Designing an antibody against a DUF3263 protein

The starting design is an antibody Fv whose loops rest on a largely helical, arginine-rich face of a DUF3263 domain-containing protein from Mycolicibacterium. All structures and binding outcomes here come from computer modelling, and none has been measured experimentally.

Target sequence: MATLNDLEQRMLDLEREDWSTSPGGKELAIRERLGLRVMRYYQLLNRLITTEAALAYDPITVNRLLRIRDRRHEAREKARA

Starting design: VH: EVKLHQSGAELVNPGASVKISCKAPGYSITEFEVEWVKQRPGHGLEWIGEIDPYLRKINYNEKFKDKATFTADTSSNTAYMQLSSLTSDDSAVYYCAKFDATYWGQGTTVTVSS VL: DIELTQSPSSMYASLGERVTITCKASQDIDQFLNWFQQKPGKSPKTLIYHADELQDGVPSRFSGSGSGQDYSLIISSLEFEDMGIYYCLQTFDDTFTFGGGTKLELK

Backbone model:
């Protein structure tokens, strides 16, 4: 059974935090706490949230992120007309 | 649309230095890494490196390590690239960019007279 | 450094034609690849990031695909404004590198 490595766990833990009142603060935290470039983080996160290991680790956060991703895909499919 | 604004064109003598500025109107320069790119005809595009103004981390492409120096001034909200010991090979358009070169400045043309 | 080889280096295409441009990396870059367009005298404009994600504001006729070392940019139906030079860029490595470009001209 695959489990998340330390970085993957910290990525999901960071996503669990509430950033709605801290514009730009999440991007600073990504760089400062995780040592990741902002774009690298989001690219890795998009892949991570599709894994069974991520869902098992934090199902609430992962399901929320998948819903956001699905809404973006729907909006893009609409624009592809 | 997120735009980066760069300083204007430069005509310089060989052996001199030039300093190019880069701003993002409406954003703090500390919110993102600033990347620098060189473009010349016949040589394509080359990534010079980047600076993180918040963490004060700099990553130079080894090819440009002795040519380019990155700085940032948070009080003026501006990132800078200085090019030193200029030669005709340094004549190019230079861009700043952000978010792994997803957003680009308008470019700054540097012409080194020979 | 990671080399990116674009094909073709230049091409002619007709309005409405499906155009495919390829980018081959010298190693697996795990989809950390962007596509951008540059018109003469203009700054680059990103079309696709992370191999297949369409940038906001880019027409839906553009798409990207690929994994590992092999990537493609596709224009489903060429339009007049699509003329220009197309570049790939890898952001996998600490040192970013660009493809050599593909010049797209109207037939």
């Amino acid at each position: 059974m695959a489990t998340l490595n330390d970085l993957e766990q910290r990525m999901l833990d960071l996503e669990r935090e509430d950033w709605s009142t801290s514009p730009g603060g999440k991007e600073l935290a990504i760089r400062e706490r995780l040592g990741l470039r902002v774009m690298r983080y989001y690219q890795l996160l998009n892949r991570l949230i599709t894994t069974e290991a991520a869902l098992a680790y934090d199902p609430i956060t992962v399901n929320r992120l998948l819903r956001i991703r699905d809404r973006r895909h729907e909006a893009r499919e609409k624009a592809r007309a | 649309e997120v735009k980066l604004h760069q300083s204007g064109a430069e005509l310089v003598n060989p052996g001199a230095s030039v300093k190019i500025s880069c701003k993002a109107p409406g954003y703090s320069i500390t919110e993102f890494e600033v990347e620098w790119v060189k473009q010349r005809p016949g040589h394509g595009l080359e990534w010079i490196g980047e600076i993180d103004p918040y963490l004060r981390k700099i990553n130079y492409n080894e090819k440009f390590k002795d040519k380019a120096t990155f700085t940032a001034d948070t009080s003026s909200n501006t990132a800078y690239m200085q090019l030193s010991s200029l030669t005709s090979d340094d004549s190019a358009v230079y861009y700043c960019a952000k978010f792994d070169a997803t957003y680009w400045g308008q470019g700054t043309t540097v012409t080194v007279s020979s | 450094d990671i080399e990116l080889t674009q094909s073709p280096s230049s091409m002619y295409a007709s309005l409405g034609e499906r155009v495919t441009i390829t980018c081959k990396a010298s190693q697996d870059i795990d989809q950390f690849l962007n596509w951008f367009q540059q018109k003469p005298g203009k700054s680059p404009k990103t079309l696709i990031y992370h191999a297949d994600e369409l940038q906001d504001g880019v027409p839906s006729r553009f798409s990207g695909s690929g994994s590992g070392q092999d990537y493609s940019l596709i224009i489903s139906s060429l339009e007049f404004e699509d003329m220009g030079i197309y570049y790939c860029l890898q952001t996998f490595d600490d040192t970013f590198t660009f493809g050599g470009g593909t010049k797209l001209e109207l037939k």

Residues are numbered sequentially along each chain, not by an antibody scheme. Heavy-chain D52 and E50 form salt bridges with target R31 and R37, while heavy-chain Y54 lies against target L28, and heavy-chain F99 and D100 against target M39. Light-chain F32 and H50 meet target Q43, and light-chain D30 and E53 pair with target R47 and R76. This design is the current lead at the outset.

What happens when heavy-chain Y54K is combined with light-chain D30K, F32Y and T91V? The variant is expected to bind about as well as the current lead, which stays. The pose shifts, and heavy-chain K54 still rests on target L28. In the light chain, Y32 gains a hydrogen bond to target Q43 and V91 a backbone bond to target R40, but K30 gives up the salt bridge to target R47. Gains and losses may cancel.

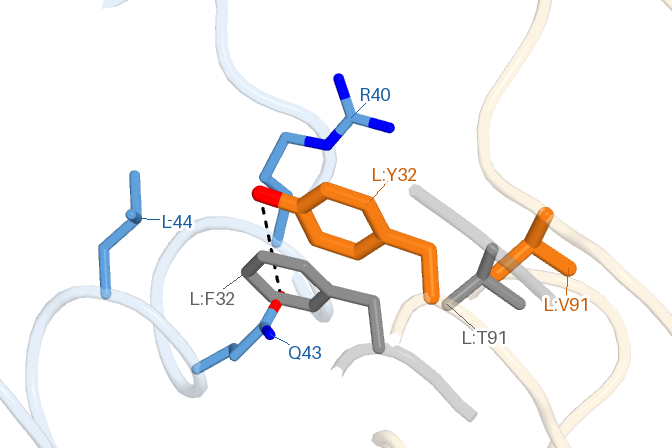
Light-chain F32Y and T91V near target R40, Q43 and L44, with old side chains gray, new ones orange and target residues blue. Dashes in these pictures mark polar contacts in a single prediction; some don't hold up in repeat predictions, and the text doesn't count them.

What does heavy-chain A101V do in CDR-H3? It is expected to give a much stronger binder and becomes the current lead. Neither side chain steadily touches the target, but the pose shifts: heavy-chain E31 and F99 reach target G24 and V38, while the light-chain salt bridges to target R47 and R76 disappear. The bulkier valine may act indirectly by reshaping the loop.

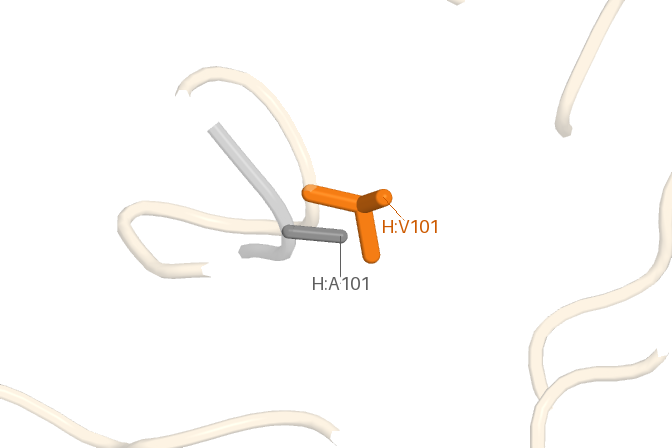
Heavy-chain A101V, with no target residue close enough to be drawn.

How does heavy-chain E31W fare in CDR-H1? A stronger binder is expected, and the replacement is carried forward. The glutamate lay against target G24; the tryptophan covers both P23 and G24, and its backbone bonds to target R31. Proline and glycine offer an uncharged surface that plausibly suits a broad, flat ring. Light-chain D30 also recovers its salt bridge to target R47.

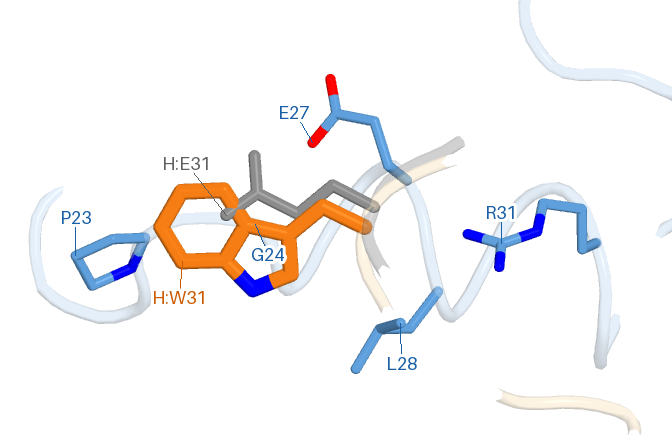
Heavy-chain E31W beside target P23, G24, E27, L28 and R31.

What about light-chain F32Y alone? This variant is expected to be a far weaker binder and is dropped. The phenylalanine sat against target R40 and Q43, and with tyrosine no reliable pose emerges. The added hydroxyl was tolerated earlier, with other replacements and a different pose, so its cost seems to depend on its surroundings.

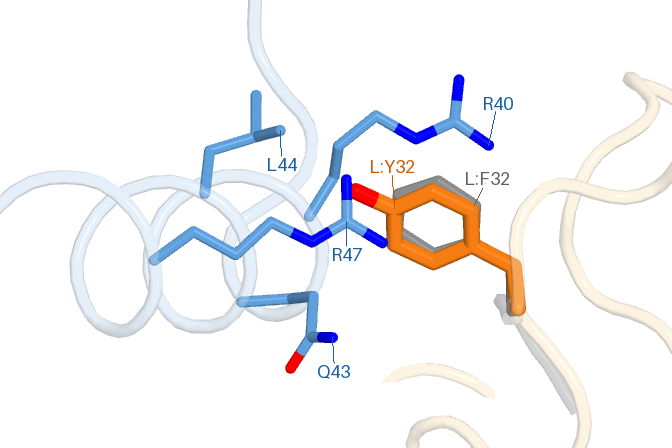
Light-chain F32Y, laid onto the earlier pose, near target R40, Q43, L44 and R47.

Where does heavy-chain W31D lead? The expectation is a much weaker binder, so tryptophan stays. Aspartate only grazes target G24, E27, R31 and V38, losing the packing on P23 and the backbone bond to R31. A short acid probably cannot cover this loop as the ring does.

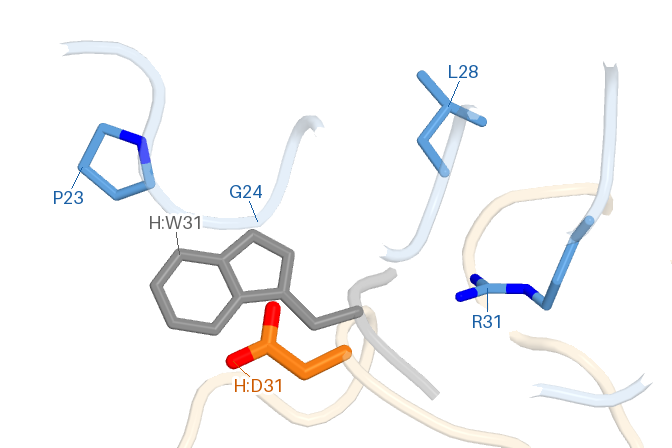
Heavy-chain W31D near target P23, G24, L28 and R31.

What follows from heavy-chain W31E, E33I and F99D with light-chain Q31E? Together they are expected to make a far weaker binder, and none is kept. In the heavy chain, I33 settles against target R31, but E31 no longer covers target P23 and G24, and D99 holds target M39 without V38. Light-chain E31 only brushes target Q43 and R47. Losing the tryptophan is a likely contributor, though it is not isolated here.

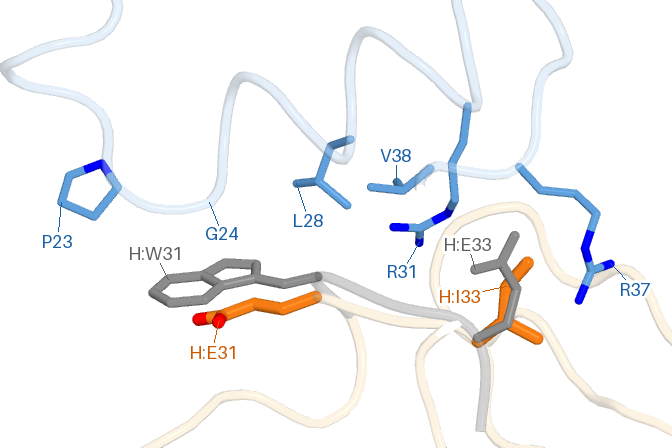
Heavy-chain W31E and E33I near target P23, G24, R31, R37 and V38.

What is the effect of heavy-chain E50N in CDR-H2? The variant is expected to be a weaker binder and is set aside. Glutamate formed a salt bridge with target R37, which the shorter, neutral asparagine hardly reaches. Charge and length probably both matter here.

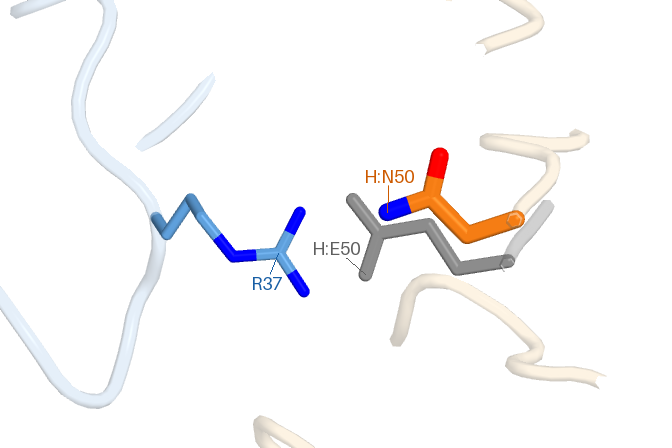
Heavy-chain E50N beside target R37.

How does heavy-chain F99V compare with the current lead? It is expected to be the weaker binder, so phenylalanine remains. The ring spanned target V38 and M39, whereas valine meets only M39. Reduced nonpolar contact may be the cost, even though heavy-chain F32 now reaches target V38.

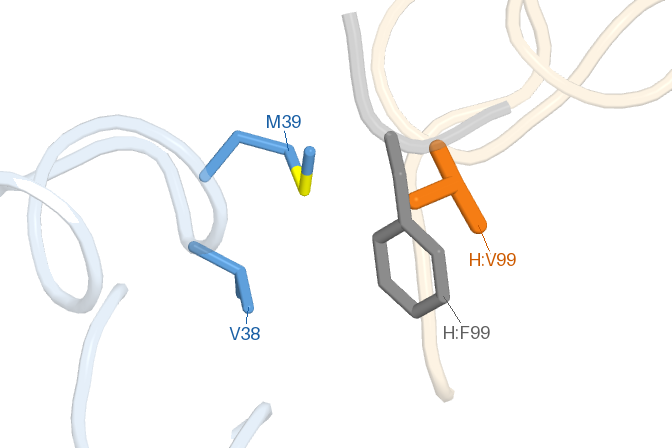
Heavy-chain F99V beside target V38 and M39.

What does heavy-chain D52P change? A weaker binder is expected, and the current lead stands. The salt bridge to target R31 vanishes, and proline makes no lasting contact. Its rigid ring may also disturb CDR-H2, since heavy-chain Y54 and L55 lose their hold on target E32 and R31, respectively.

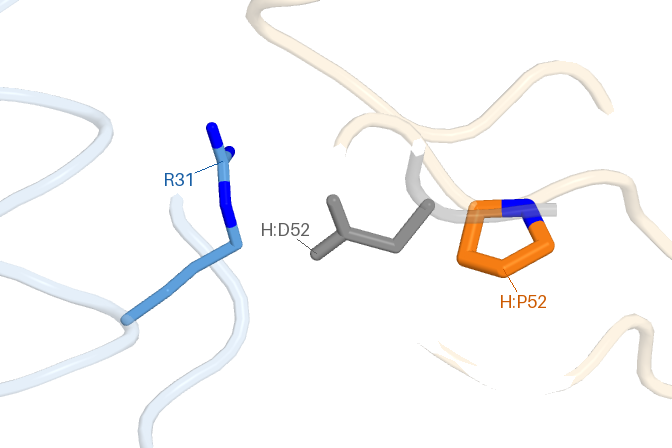
Heavy-chain D52P beside target R31.

What comes of heavy-chain F99D and T102D with light-chain F92Y and F96L? This set is expected to be a much weaker binder and is discarded. Previously, heavy-chain F99 covered target V38 and M39, and T102 skimmed that methionine. Light-chain F92 bonded through its backbone to target R40, and F96 lay against target R37. The variant has no dependable pose, so the cause cannot be traced.

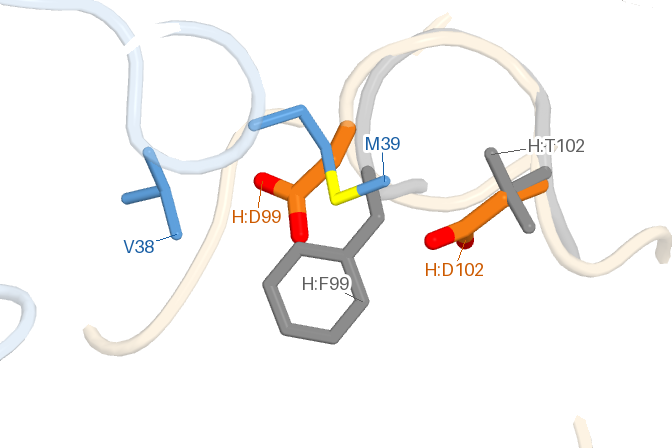
Heavy-chain F99D and T102D, laid onto the earlier pose, near target V38 and M39.

And heavy-chain E33W and D52Y with light-chain Q31N and F32W? A far weaker binder is expected, leaving the current lead in place. The model cannot place this variant with confidence. It removes acids near target R31 and R37 and enlarges the ring beside target R40 and Q43, so lost charge pairing and crowding are both possible causes.

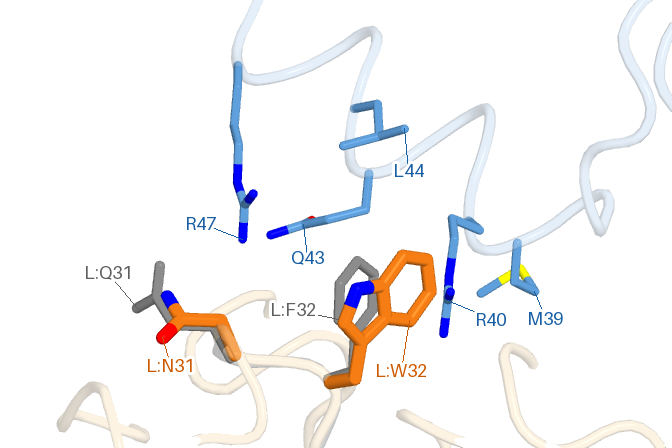
Light-chain F32W and Q31N, laid onto the earlier pose, near target M39, R40, Q43, L44 and R47.

What results from heavy-chain Y54K and F99D with light-chain Q31E and F32Q? The variant is expected to be a stronger binder and takes over as the current lead. In the light chain, E31 forms a salt bridge with target R47, which glutamine only grazed, and a backbone bond to target Q43. Light-chain Q32 still rests on target R40, which gains a salt bridge from light-chain D30. Heavy-chain K54 keeps target L28 but loses the tyrosine's hydrogen bond to E32, while heavy-chain D99 keeps target M39 but not V38. Better pairing with the arginines may outweigh these losses, but no single replacement can be credited.

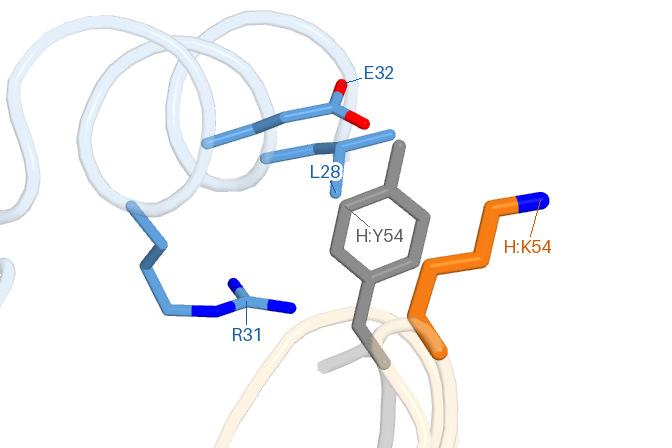
Heavy-chain Y54K near target L28, R31 and E32.

How do heavy-chain T30L, L55F and D100Q fare with light-chain Y49W? They are expected to yield a much weaker binder and are not retained. The light-chain framework tryptophan spreads from target M39 onto Y42 and Q43, and heavy-chain L30 keeps the backbone bond to target R31. However, heavy-chain F55 loses target L28, and the salt bridges from heavy-chain positions 100 and 35 to target R37 both go. Extra packing apparently does not make up for these losses.

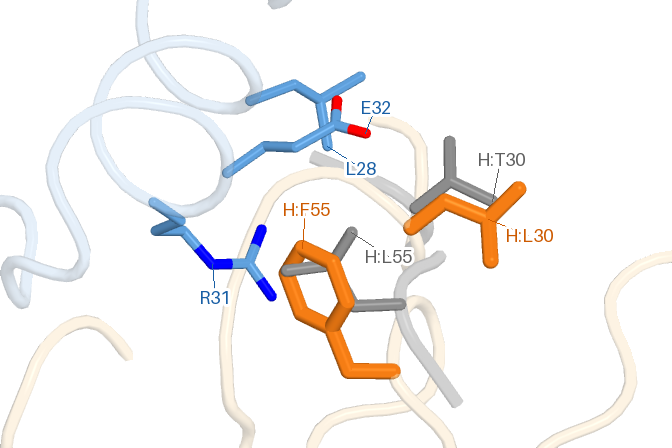
Heavy-chain L55F and T30L near target L28, R31 and E32.

What happens with heavy-chain D52I? It is expected to be a weaker binder, so aspartate stays. Isoleucine lies against target R31 but cannot pair with its charge. Heavy-chain E33 picks up a salt bridge to that arginine, yet heavy-chain T30 loses its backbone bond to it. Together with the proline result, this suggests that position 52 needs its acid.

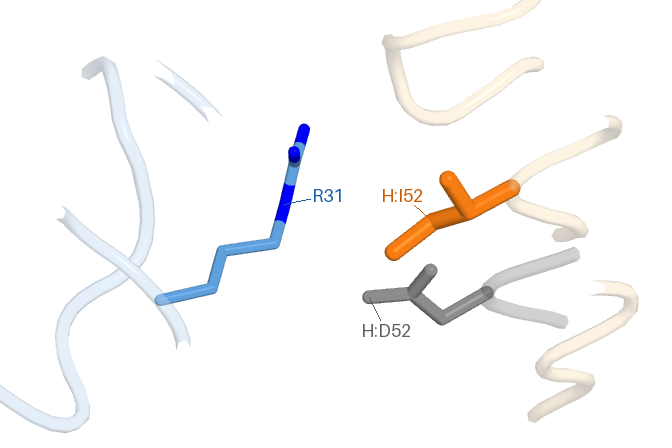
Heavy-chain D52I beside target R31.

What does heavy-chain K54D do? The charge reversal is expected to produce a far weaker binder and is rejected. Aspartate still touches target L28 but brings a negative charge close to target E32, and heavy-chain L55 slips off L28. Repulsion is the likely reason, as neither tyrosine nor lysine carries that charge.

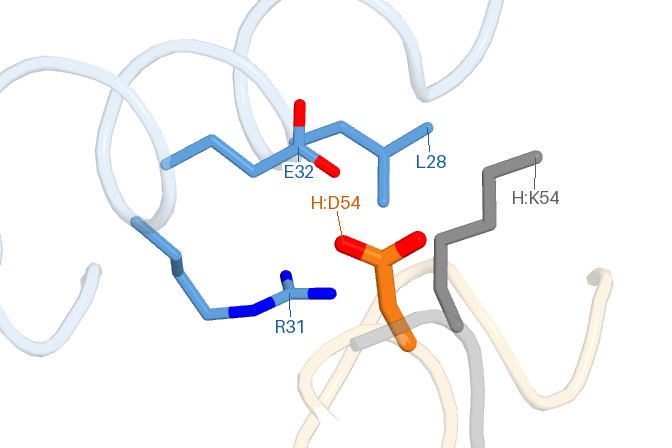
Heavy-chain K54D near target L28, R31 and E32.

What about heavy-chain F32Q with light-chain E31T, H50Y and D56F? A much weaker binder is expected, and the current lead is unchanged. Contacts do appear: heavy-chain Q32 meets target V38, light-chain Y50 reaches target R40, and light-chain F56 touches target A79. But light-chain T31 offers target R47 a hydrogen bond in place of a salt bridge, and light-chain D30 loses its backbone bonds to target Q43 and R47. Loosening CDR-L1 may cost more than the additions bring.

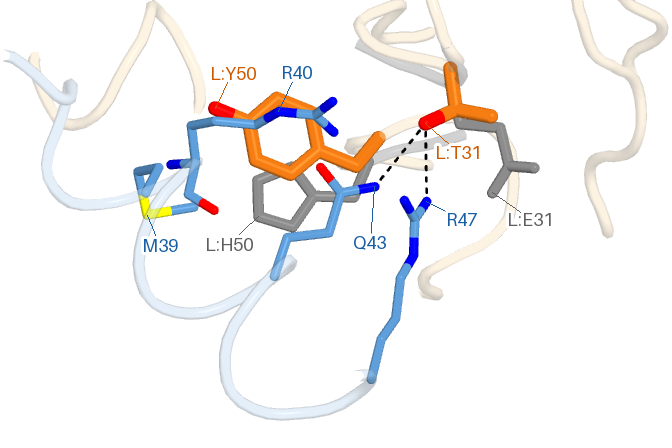
Light-chain H50Y and E31T near target M39, R40, Q43 and R47.

Where do heavy-chain L55R and D100Y with light-chain E53M and D56G lead? This variant is expected to be a far weaker binder and is dropped. No trustworthy pose is found. The light-chain positions had little target contact, whereas heavy-chain L55 lay across target L28, R31 and E32, and heavy-chain D100 paired with target R37. Adding a positive charge beside one arginine and removing an acid from another are plausible causes.

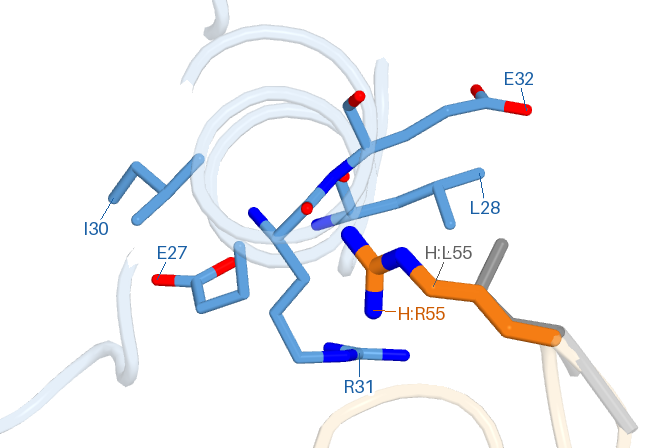
Heavy-chain L55R, laid onto the earlier pose, near target E27, L28, I30, R31 and E32.

What is the effect of light-chain Q32D? It is expected to be a weaker binder, so glutamine stays. Packing against target R40 gives way to a salt bridge, and the contacts alone do not explain the decline. One possibility is that another acid beside light-chain D30 and E31 concentrates too much negative charge.

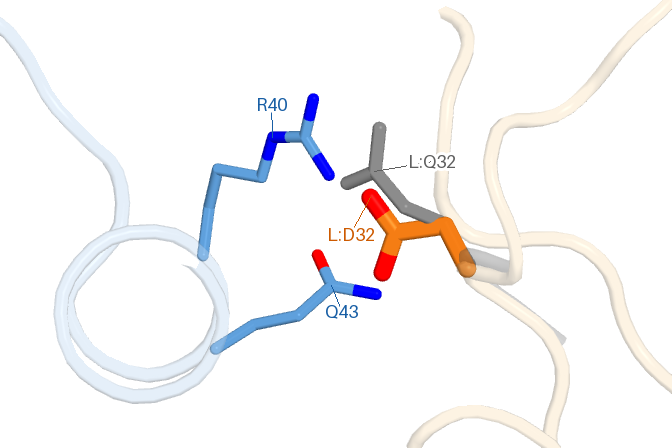
Light-chain Q32D beside target R40 and Q43.

The best design overall carries heavy-chain E31W, Y54K, F99D and A101V with light-chain Q31E and F32Q. It is expected to be a much stronger binder than the starting design, and its interface is modelled with confidence.

Final design: VH: EVKLHQSGAELVNPGASVKISCKAPGYSITWFEVEWVKQRPGHGLEWIGEIDPKLRKINYNEKFKDKATFTADTSSNTAYMQLSSLTSDDSAVYYCAKDDVTYWGQGTTVTVSS VL: DIELTQSPSSMYASLGERVTITCKASQDIDEQLNWFQQKPGKSPKTLIYHADELQDGVPSRFSGSGSGQDYSLIISSLEFEDMGIYYCLQTFDDTFTFGGGTKLELK

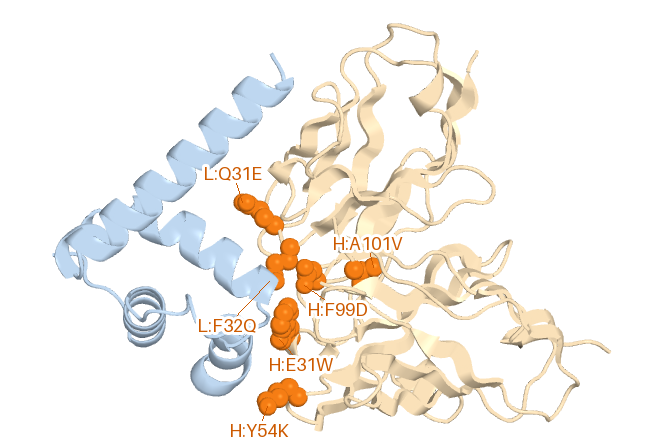
The final complex, with the target pale blue, the binder pale orange and side chains that differ from the start as orange spheres.

Against this target, the predictions favor well-placed acids facing the arginines. Heavy-chain D52 pairs with target R31, and heavy-chain E50 with target R37, joined by heavy-chain E33, E35 and D100. Light-chain D30 and E31 serve the region around target R40 and R47. Single replacements support the first two pairings most directly.

The predictions also favor a broad aromatic at heavy-chain 31 over target P23 and G24, and valine over alanine at heavy-chain 101, although it makes no steady contact. The final design keeps heavy-chain L55 against target L28, R31 and E32, with heavy-chain D99 and light-chain Y49 and H50 around target M39. Neutral glutamine is preferred to aspartate at light-chain 32. The changes to avoid are an acid at heavy-chain 54 near target E32, removal of the established acids facing the arginines, and larger rings at light-chain 32 in this pose. An added contact or salt bridge does not by itself mean stronger predicted binding.